Nanobody variants against a predicted cation transporter

The target comes from a predicted Co/Zn/Cd cation transporter of Lactobacillales.

Target sequence: MYVDPIISIGITLFFIQLSIKELKAAILELTFSTSKEELRETIMTIVEKELRAEEVVNFVLRTAKVGNQVIVELDVVILPATPLDTVGRQDTLRERLNRAISQQISGYFLWLNINFVGDIKWAL

Starting nanobody, numbered sequentially rather than by an antibody scheme: EVQLVESGGGLVQPGRSLTLSCAASGFTLSNYNVGWYRQAPGKQRELVAAILFRRTDYADSVKGRFTISRDNAKNSIYLQMNSLRPEDTALYYCAAARYGRTKKYWGQGTQVTVSS

Predicted starting complex, target first:
Amino acid sequence: MYVDPIISIGITLFFIQLSIKELKAAILELTFSTSKEELRETIMTIVEKELRAEEVVNFVLRTAKVGNQVIVELDVVILPATPLDTVGRQDTLRERLNRAISQQISGYFLWLNINFVGDIKWAL
Amino acid sequence: EVQLVESGGGLVQPGRSLTLSCAASGFTLSNYNVGWYRQAPGKQRELVAAILFRRTDYADSVKGRFTISRDNAKNSIYLQMNSLRPEDTALYYCAAARYGRTKKYWGQGTQVTVSS
């Protein structure tokens, strides 16, 4: 007793459609994508804007894209006894940056790490 | 192409003044941390002065005597060196790094010699 040819064709077409969908997604990521440099500049613009409003001496920004994640590591250099010297103010800045960056990289998961340091050598 | 070219070095007597210039091409200095470093023979290169994101810093040995400045219209940075001492003798380098990055671009250096 043979399997219905219509059912077999249907199952085959279903798997072909799934494969085409995966391939289409991969092609779109390769052909339409924000380059690493373009992504970095977008994030840099946001970071410069947010940090310009704070008593920040300098900063170092590192970005990477790993799959559907964007990893952002930010070292912020501050002076002793500045408002940003407290955890409360640091957490407020973390929240502002997380919100602002997430809005500009929709479609990616943001992994944001911010370090506050007092030694200028970390920024040079 | 990013390029930094220093000028203004020379031989000067102790107690006199000298102004170093650094002209930048291939980029706009306004988005850069900028600075002057120096290296005496047999010594490590050391920071002399820098204009950073929101702060200007000087080495302790030059505070009150040296002044760094930036002219964005001329895309240039300057180091005014007053009350020069023999220990200021060194090869002086201009350096720049884009805000948020650590890669530095260097000039080739200009020699300053403070001697009688």
């Amino acid at each position: 007793m043979y399997v219905d040819p219509i059912i077999s064709i249907g199952i085959t077409l279903f798997f072909i459609q799934l494969s085409i969908k995966e391939l289409k997604a991969a092609i779109l990521e390769l052909t339409f994508s924000t380059s690493k440099e373009e992504l970095r500049e977008t994030i840099m613009t946001i970071v410069e804007k947010e940090l310009r409003a704070e008593e920040v001496v300098n900063f170092v920004l590192r970005t990477a894209k790993v799959g559907n994640q964007v990893i952002v590591e930010l070292d912020v250099v501050i002076l002793p006894a500045t408002p940003l010297d407290t955890v409360g103010r640091q957490d407020t800045l973390r929240e502002r940056l997380n919100r602002a960056i997430s809005q500009q990289i929709s479609g990616y998961f943001l992994w944001l790490n911010i370090n506050f340091v007092g030694d200028i050598k970390w920024a040079l | 192409e990013v390029q930094l070219v220093e000028s203004g070095g020379g031989l000067v007597q102790p107690g006199r003044s000298l102004t170093l210039s650094c002209a930048a091409s291939g980029f706009t200095l306004s988005n850069y941390n900028v600075g002057w470093y120096r290296q005496a023979p047999g010594k490590q290169r050391e920071l002399v002065a820098a204009i950073l994101f929101r702060r200007t810093d000087y080495a302790d040995s030059v505070k009150g005597r040296f002044t760094i400045s930036r002219d964005n219209a001329k895309n240039s940075i300057y180091l005014q060196m007053n009350s020069l001492r023999p220990e200021d003798t060194a090869l002086y380098y201009c350096a720049a790094a884009r805000y948020g990055r650590t890669k530095k671009y260097w000039g080739q250096g200009t020699q300053v010699t403070v001697s009688s």

All structures and binding outcomes here are computed predictions, not measurements.

The starting design is the first incumbent, the design to beat. Its R54, in CDR2, hydrogen-bonds to the backbone of target R52, E54 and V57, while Y99, in CDR3, rests on target F59. What, is the predicted binding consequence of R54->H/Y99->D? Decline, and a large one. The candidate has no reliable bound pose. Losing arginine's hydrogen bonds or tyrosine's ring could be responsible.

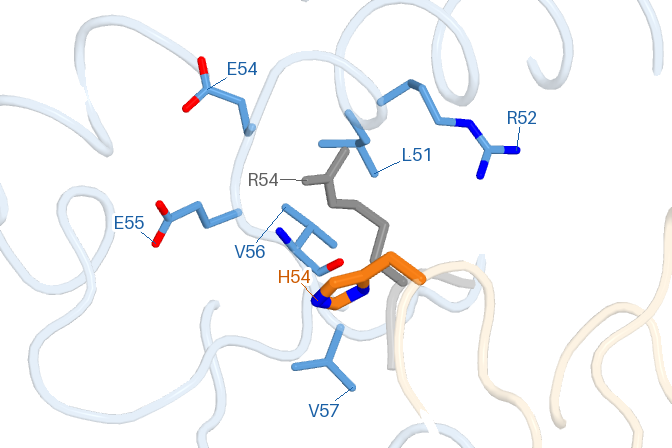
R54->H is overlaid on the incumbent's pose near target R52, E54 and V57, with the old side chain gray, the new one orange and target residues blue. Dashes in these pictures mark polar contacts in a single prediction; a bond that most other predictions lack is treated as absent in the text.

Binder R98 forms salt bridges with target E41 and E48, and G100 pairs its backbone with target F59 and L61. What is the net effect of R98->Y/G100->F? A large loss in predicted binding. The candidate cannot be placed with confidence. Phenylalanine may obstruct the backbone pairing, but the two changes are not separated here.

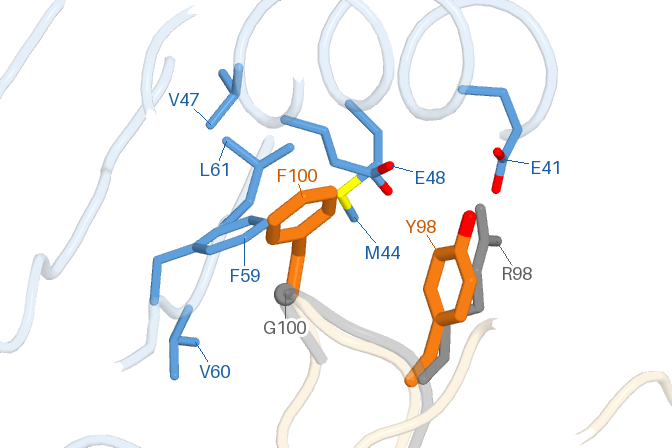
R98->Y/G100->F is overlaid on the incumbent's pose near target E41, E48, F59 and L61.

Binder D57 grazes target I120, and Y99 lies against target F59. Is D57->F/Y99->I tolerated without loss of affinity? No, predicted affinity falls. The pose is too uncertain to show new contacts or to implicate either change.

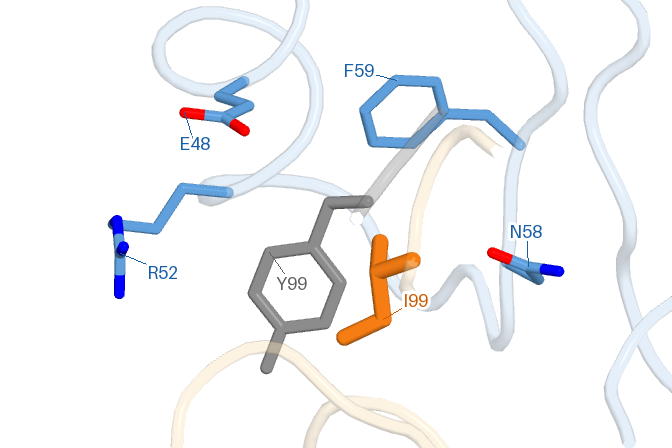
Y99->I is shown with target E48, R52, N58 and F59.

Would D57->I, replacing only the CDR2 aspartate that grazes target I120, make the nanobody bind any differently? Yes, more strongly in the prediction, and this candidate becomes the incumbent. I57 packs against target I120, and the binder's framework L47 gains contact with target L124. A hydrophobic side chain probably suits this nonpolar patch better than a carboxylate, which is costly to withdraw from water.

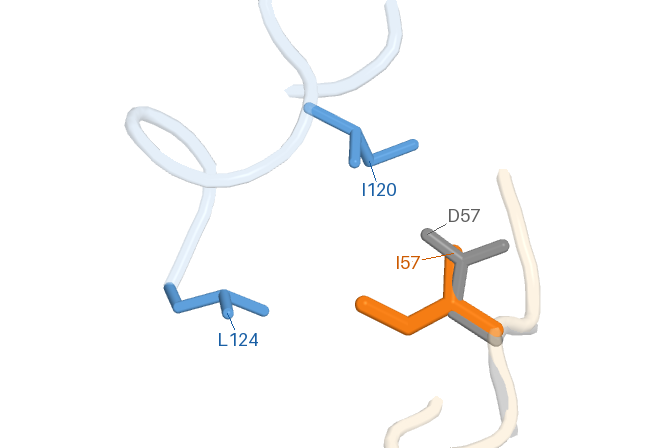
D57->I is shown with target I120 and L124.

In this incumbent, R98 has a salt bridge to target E48. Which word describes the predicted binding consequence of R98->K? Improvement, so K98 is carried forward with I57. The lysine only brushes target E41. Elsewhere, binder K104 gains a hydrogen bond to the backbone of target L124, while F53 loses contact with target V56 and R101 loses its salt bridge to target E41. These contacts do not readily explain the gain.

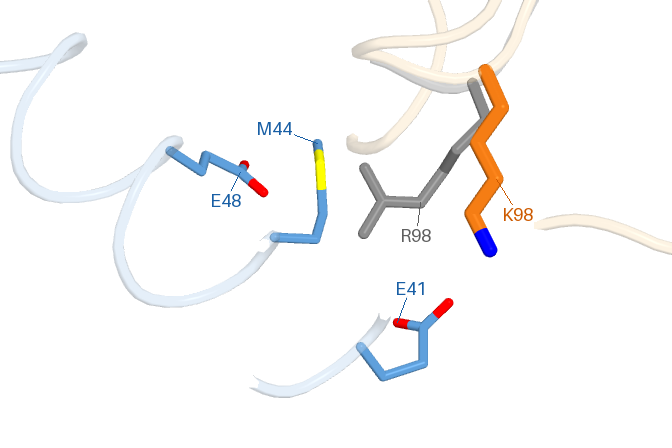
R98->K is shown with target E41, M44 and E48.

Binder R55 forms a salt bridge with target E55 and leans on target V57 and L79, while A97 has no lasting target contact. What is the net effect of R55->G/A97->T? A large gain in predicted binding, and both changes join the incumbent. Neither new residue holds a steady contact, but binder L52, F53 and R54 gain packing against target V57, V56 and E55, respectively. Binder R54 stops packing against target R52, and K104 loses its hydrogen bond. Glycine may let CDR2 settle against the target, or threonine may help shape CDR3; neither can take sole credit.

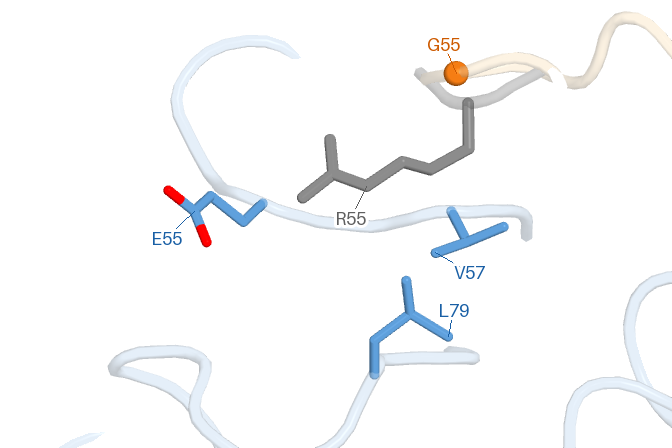
R55->G is shown with target E55, V57 and L79.

Binder Y99 still rests on target F59. Is Y99->R tolerated without loss of affinity? No, modelled affinity drops. R99 makes a salt bridge with target E48 but also sits near the positive charge of target R52. Repulsion and the loss of aromatic packing probably outweigh the new ion pair.

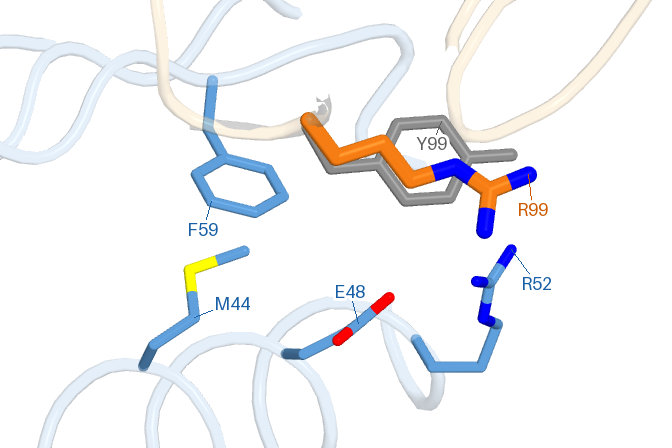
Y99->R is shown with target M44, E48, R52 and F59.

Binder N33, in CDR1, hydrogen-bonds to target N58. Binder R54 bonds to the backbone of target E54 and V57 and lies along E55 and V56. Would N33->D/R54->N bind any differently from the incumbent? Yes, it is predicted to bind more weakly. D33 keeps the bond to N58, and N54 keeps the one to V57 but loses E54 and V56. Binder F53 gains target N58 but loses V56 and its backbone bond to V57, and L52 also leaves V57. A loosened CDR2 is a plausible cause, though D33 may contribute.

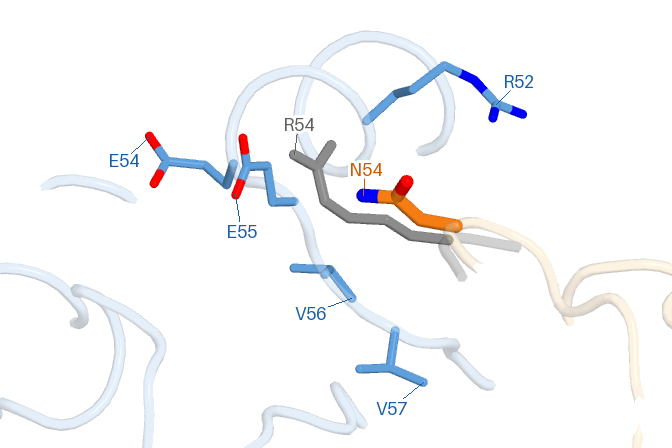
R54->N is shown with target E54, E55, V56 and V57.

Neither T97 nor K103, both in the binder's CDR3, touches the target consistently. What, does T97->E/K103->Y do to predicted binding? Decline, by a wide margin. No dependable pose emerges, and direct contacts offer no explanation. An effect on the loop's shape or charge is possible.

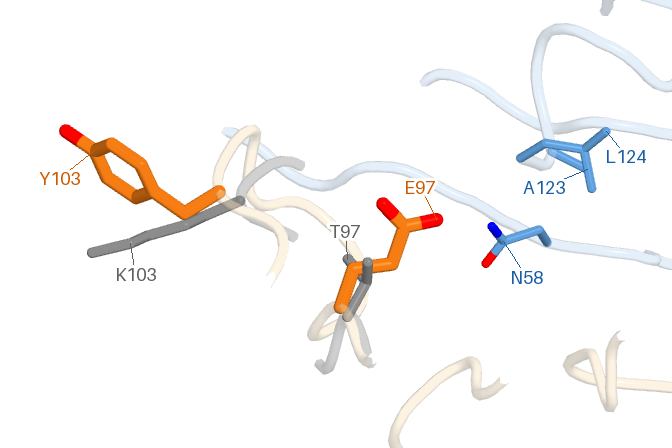
T97->E/K103->Y is overlaid on the incumbent's pose near target N58, A123 and L124.

Binder L52, in CDR2, sits against target V57. What is the net effect of altering the incumbent with L52->T? A large loss in computed binding. The candidate's placement is uncertain. Threonine is shorter and more polar than leucine, so it probably cannot supply the same hydrophobic contact.

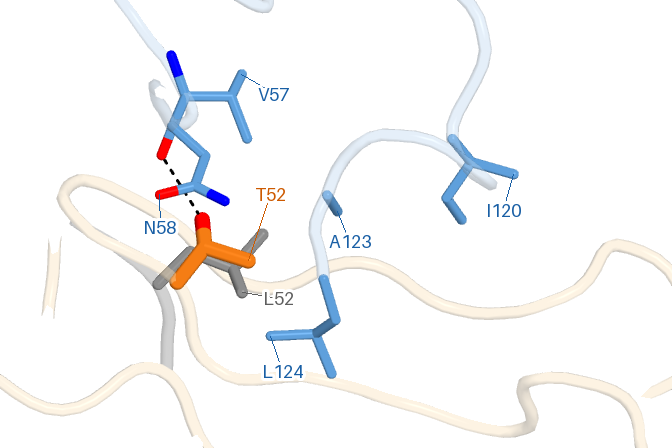
L52->T is shown with target V57, I120 and L124.

Is Y99->D alone, replacing the binder ring that meets target F59, tolerated without loss of affinity? No, predicted affinity falls sharply, and no trustworthy pose remains. Aspartate offers little packing surface and may be repelled by nearby target E48. Since replacements of either charge lose, the ring itself seems to matter.

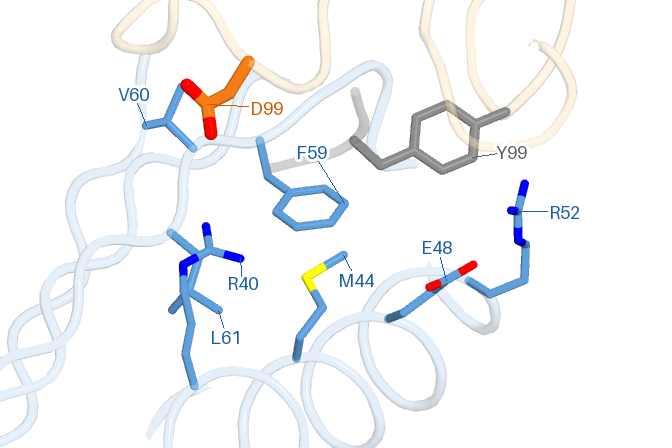
Y99->D is overlaid on the incumbent's pose near target E48, R52 and F59.

Would L52->V, putting another nonpolar side chain where the binder's leucine meets target V57, change the strength of binding? Yes, binding is expected to be weaker. V52 only skims target V57 and L124. The loss is smaller than with the similarly shaped threonine, suggesting that both reach and hydrophobicity count here.

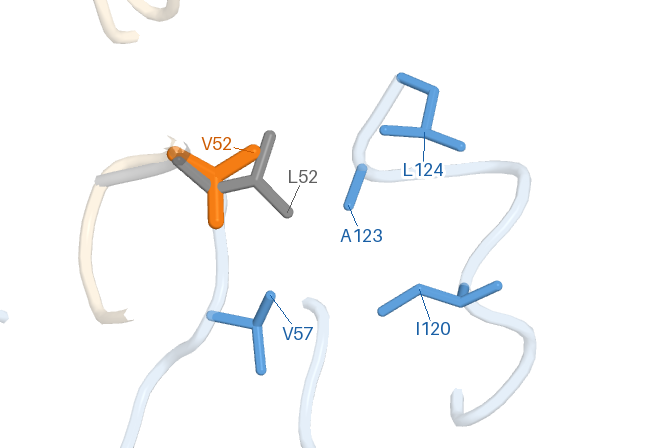
L52->V is shown with target V57, I120, A123 and L124.

The backbone of binder G100 hydrogen-bonds to target R40 and to the backbone of target F59 and L61. Which word sums up the predicted binding consequence of G100->A? Decline, and a steep one. The complex can no longer be modelled confidently. Even a methyl group may crowd the target strand, or the loop may need backbone angles that only glycine adopts easily.

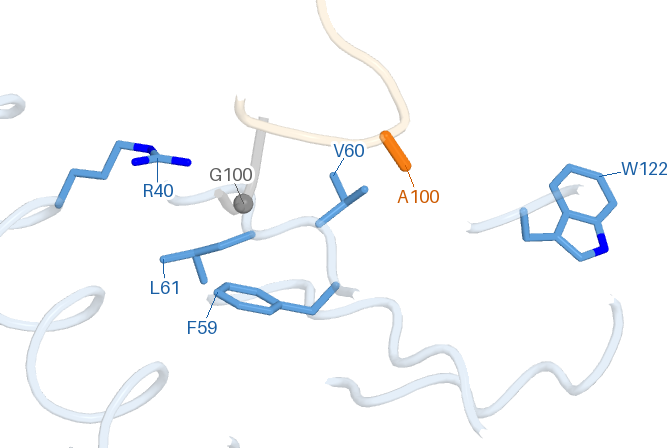
G100->A is overlaid on the incumbent's pose near target R40, F59, V60 and L61.

Binder R101 lies against target R40 despite their like charges, and K104 lightly touches target L124. What is the net effect of R101->G/K104->D? A large loss in predicted binding, with no reliable pose to inspect. Any relief from repulsion is apparently outweighed, perhaps by lost packing, a more flexible CDR3 or the new negative charge.

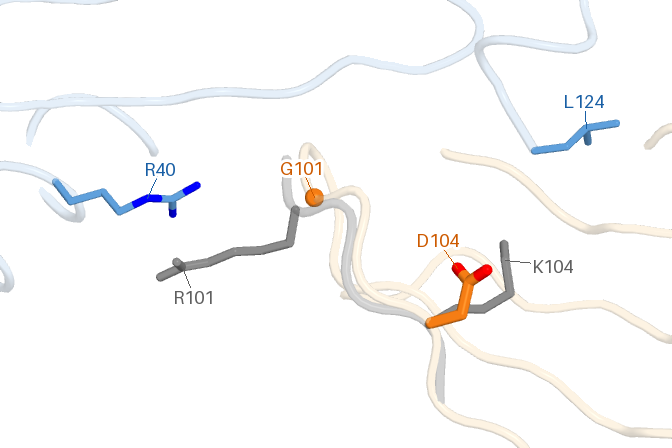
R101->G/K104->D is overlaid on the incumbent's pose near target R40 and L124.

Binder I57 packs against target I120 and L124, while G100 bonds to target R40, F59 and L61. Is I57->T/G100->L tolerated without loss of affinity? No, computed affinity is much lower, and the bound arrangement is unresolved. Threonine may weaken the hydrophobic contact and leucine may disrupt the backbone pairing, but this candidate cannot apportion the loss.

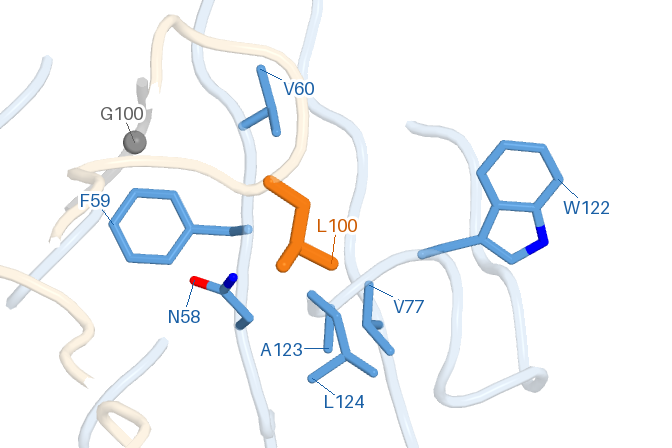
G100->L is overlaid on the incumbent's pose near target N58, F59, V60 and W122.

Would G100->L by itself, at the glycine that pairs with target F59 and L61, leave the nanobody binding any differently? Yes, far more weakly in the prediction, again without a dependable pose. This change is enough for a large loss even with I57 intact. Like alanine, leucine suggests that this position has little tolerance for a side chain.

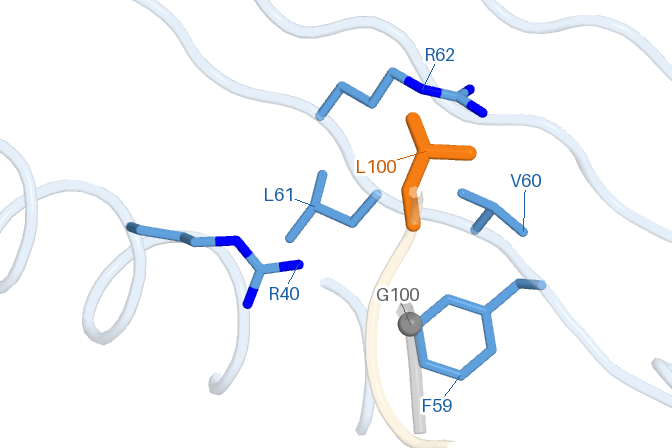
G100->L is overlaid on the incumbent's pose near target R40, F59, L61 and R62.

Binder N31, in CDR1, makes only glancing contact with target E48. What, is the predicted binding consequence of N31->H? None, essentially, so the incumbent stays. H31 touches E48 just as lightly, which suggests that neither residue contributes much to the interface.

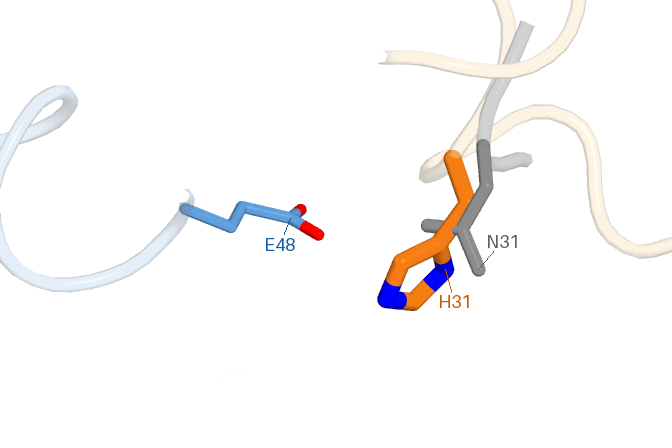
N31->H is shown with target E48.

Binder F53 nestles among target E48, L51, R52, V56 and F59, with backbone hydrogen bonds to R52 and V57. Binder T102 rests on target V60. What is the net effect of F53->Y/T102->S? A large loss in modelled binding. Y53 retains only F59 and the bond to V57, while S102 just brushes target R62. Binder Y37 and L52 gain contacts with target L124 and A123, respectively, but L47 and I57 lose target L124, and R54 loses target E55. The added hydroxyl may fit poorly in the phenylalanine's pocket and shift the binder, although losing threonine's methyl group could also matter.

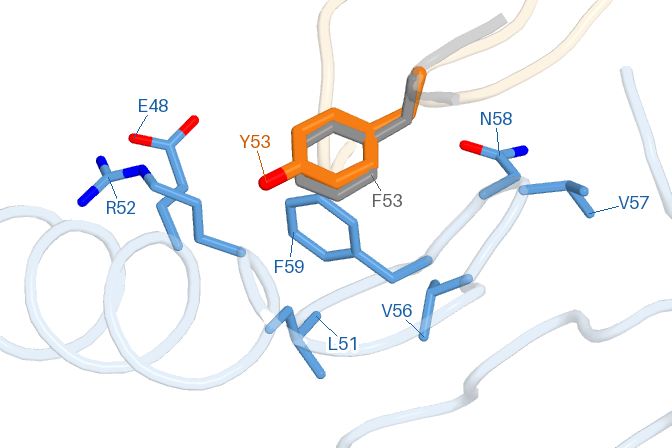
F53->Y is shown with target E48, L51, R52, V56, V57 and F59.

The best design overall carries D57->I/R98->K/R55->G/A97->T. It is predicted to bind far better than the start, and its interface is modelled with confidence.

Final sequence: EVQLVESGGGLVQPGRSLTLSCAASGFTLSNYNVGWYRQAPGKQRELVAAILFRGTIYADSVKGRFTISRDNAKNSIYLQMNSLRPEDTALYYCAATKYGRTKKYWGQGTQVTVSS

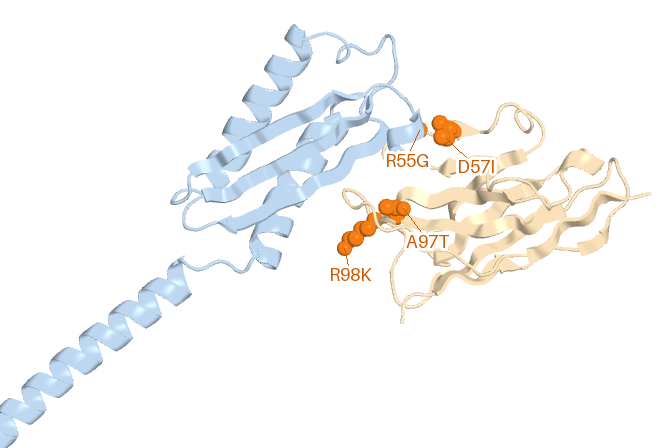
The whole final complex is shown with the target pale blue, the binder pale orange and the side chains that differ from the start as orange spheres.

For this target, the predictions favor a binder that makes backbone hydrogen bonds along the strand from V57 to L61. Binder F53 and R54 pair with target V57, and G100 pairs with target F59 and L61. Glycine is strongly preferred at binder position 100. Arginine is the safer choice at 54, where it also reaches the backbone of target E54, although its replacements appear only alongside other changes.

Around those bonds, the predictions favor well-fitted hydrophobic packing: leucine at binder position 52 against target V57, isoleucine at 57 against target I120 and L124, and tyrosine at 99 against target F59. Binder F53, between the target's helix and strand, and T102, on target V60, are best kept together. Binder N33 adds a hydrogen bond to target N58, and L47 adds packing against target L124. Lysine at 98 and the G55/T97 pair are also favored despite making little direct contact.

The predictions argue against a side chain at binder position 100, a shorter or polar residue at 52, and a charge at 99. They also disfavor the paired CDR3 changes that remove positive charge and add an acid. Salt bridges alone are a poor guide on this surface, since two candidates give them up and gain predicted affinity, while one adds a bridge and loses it.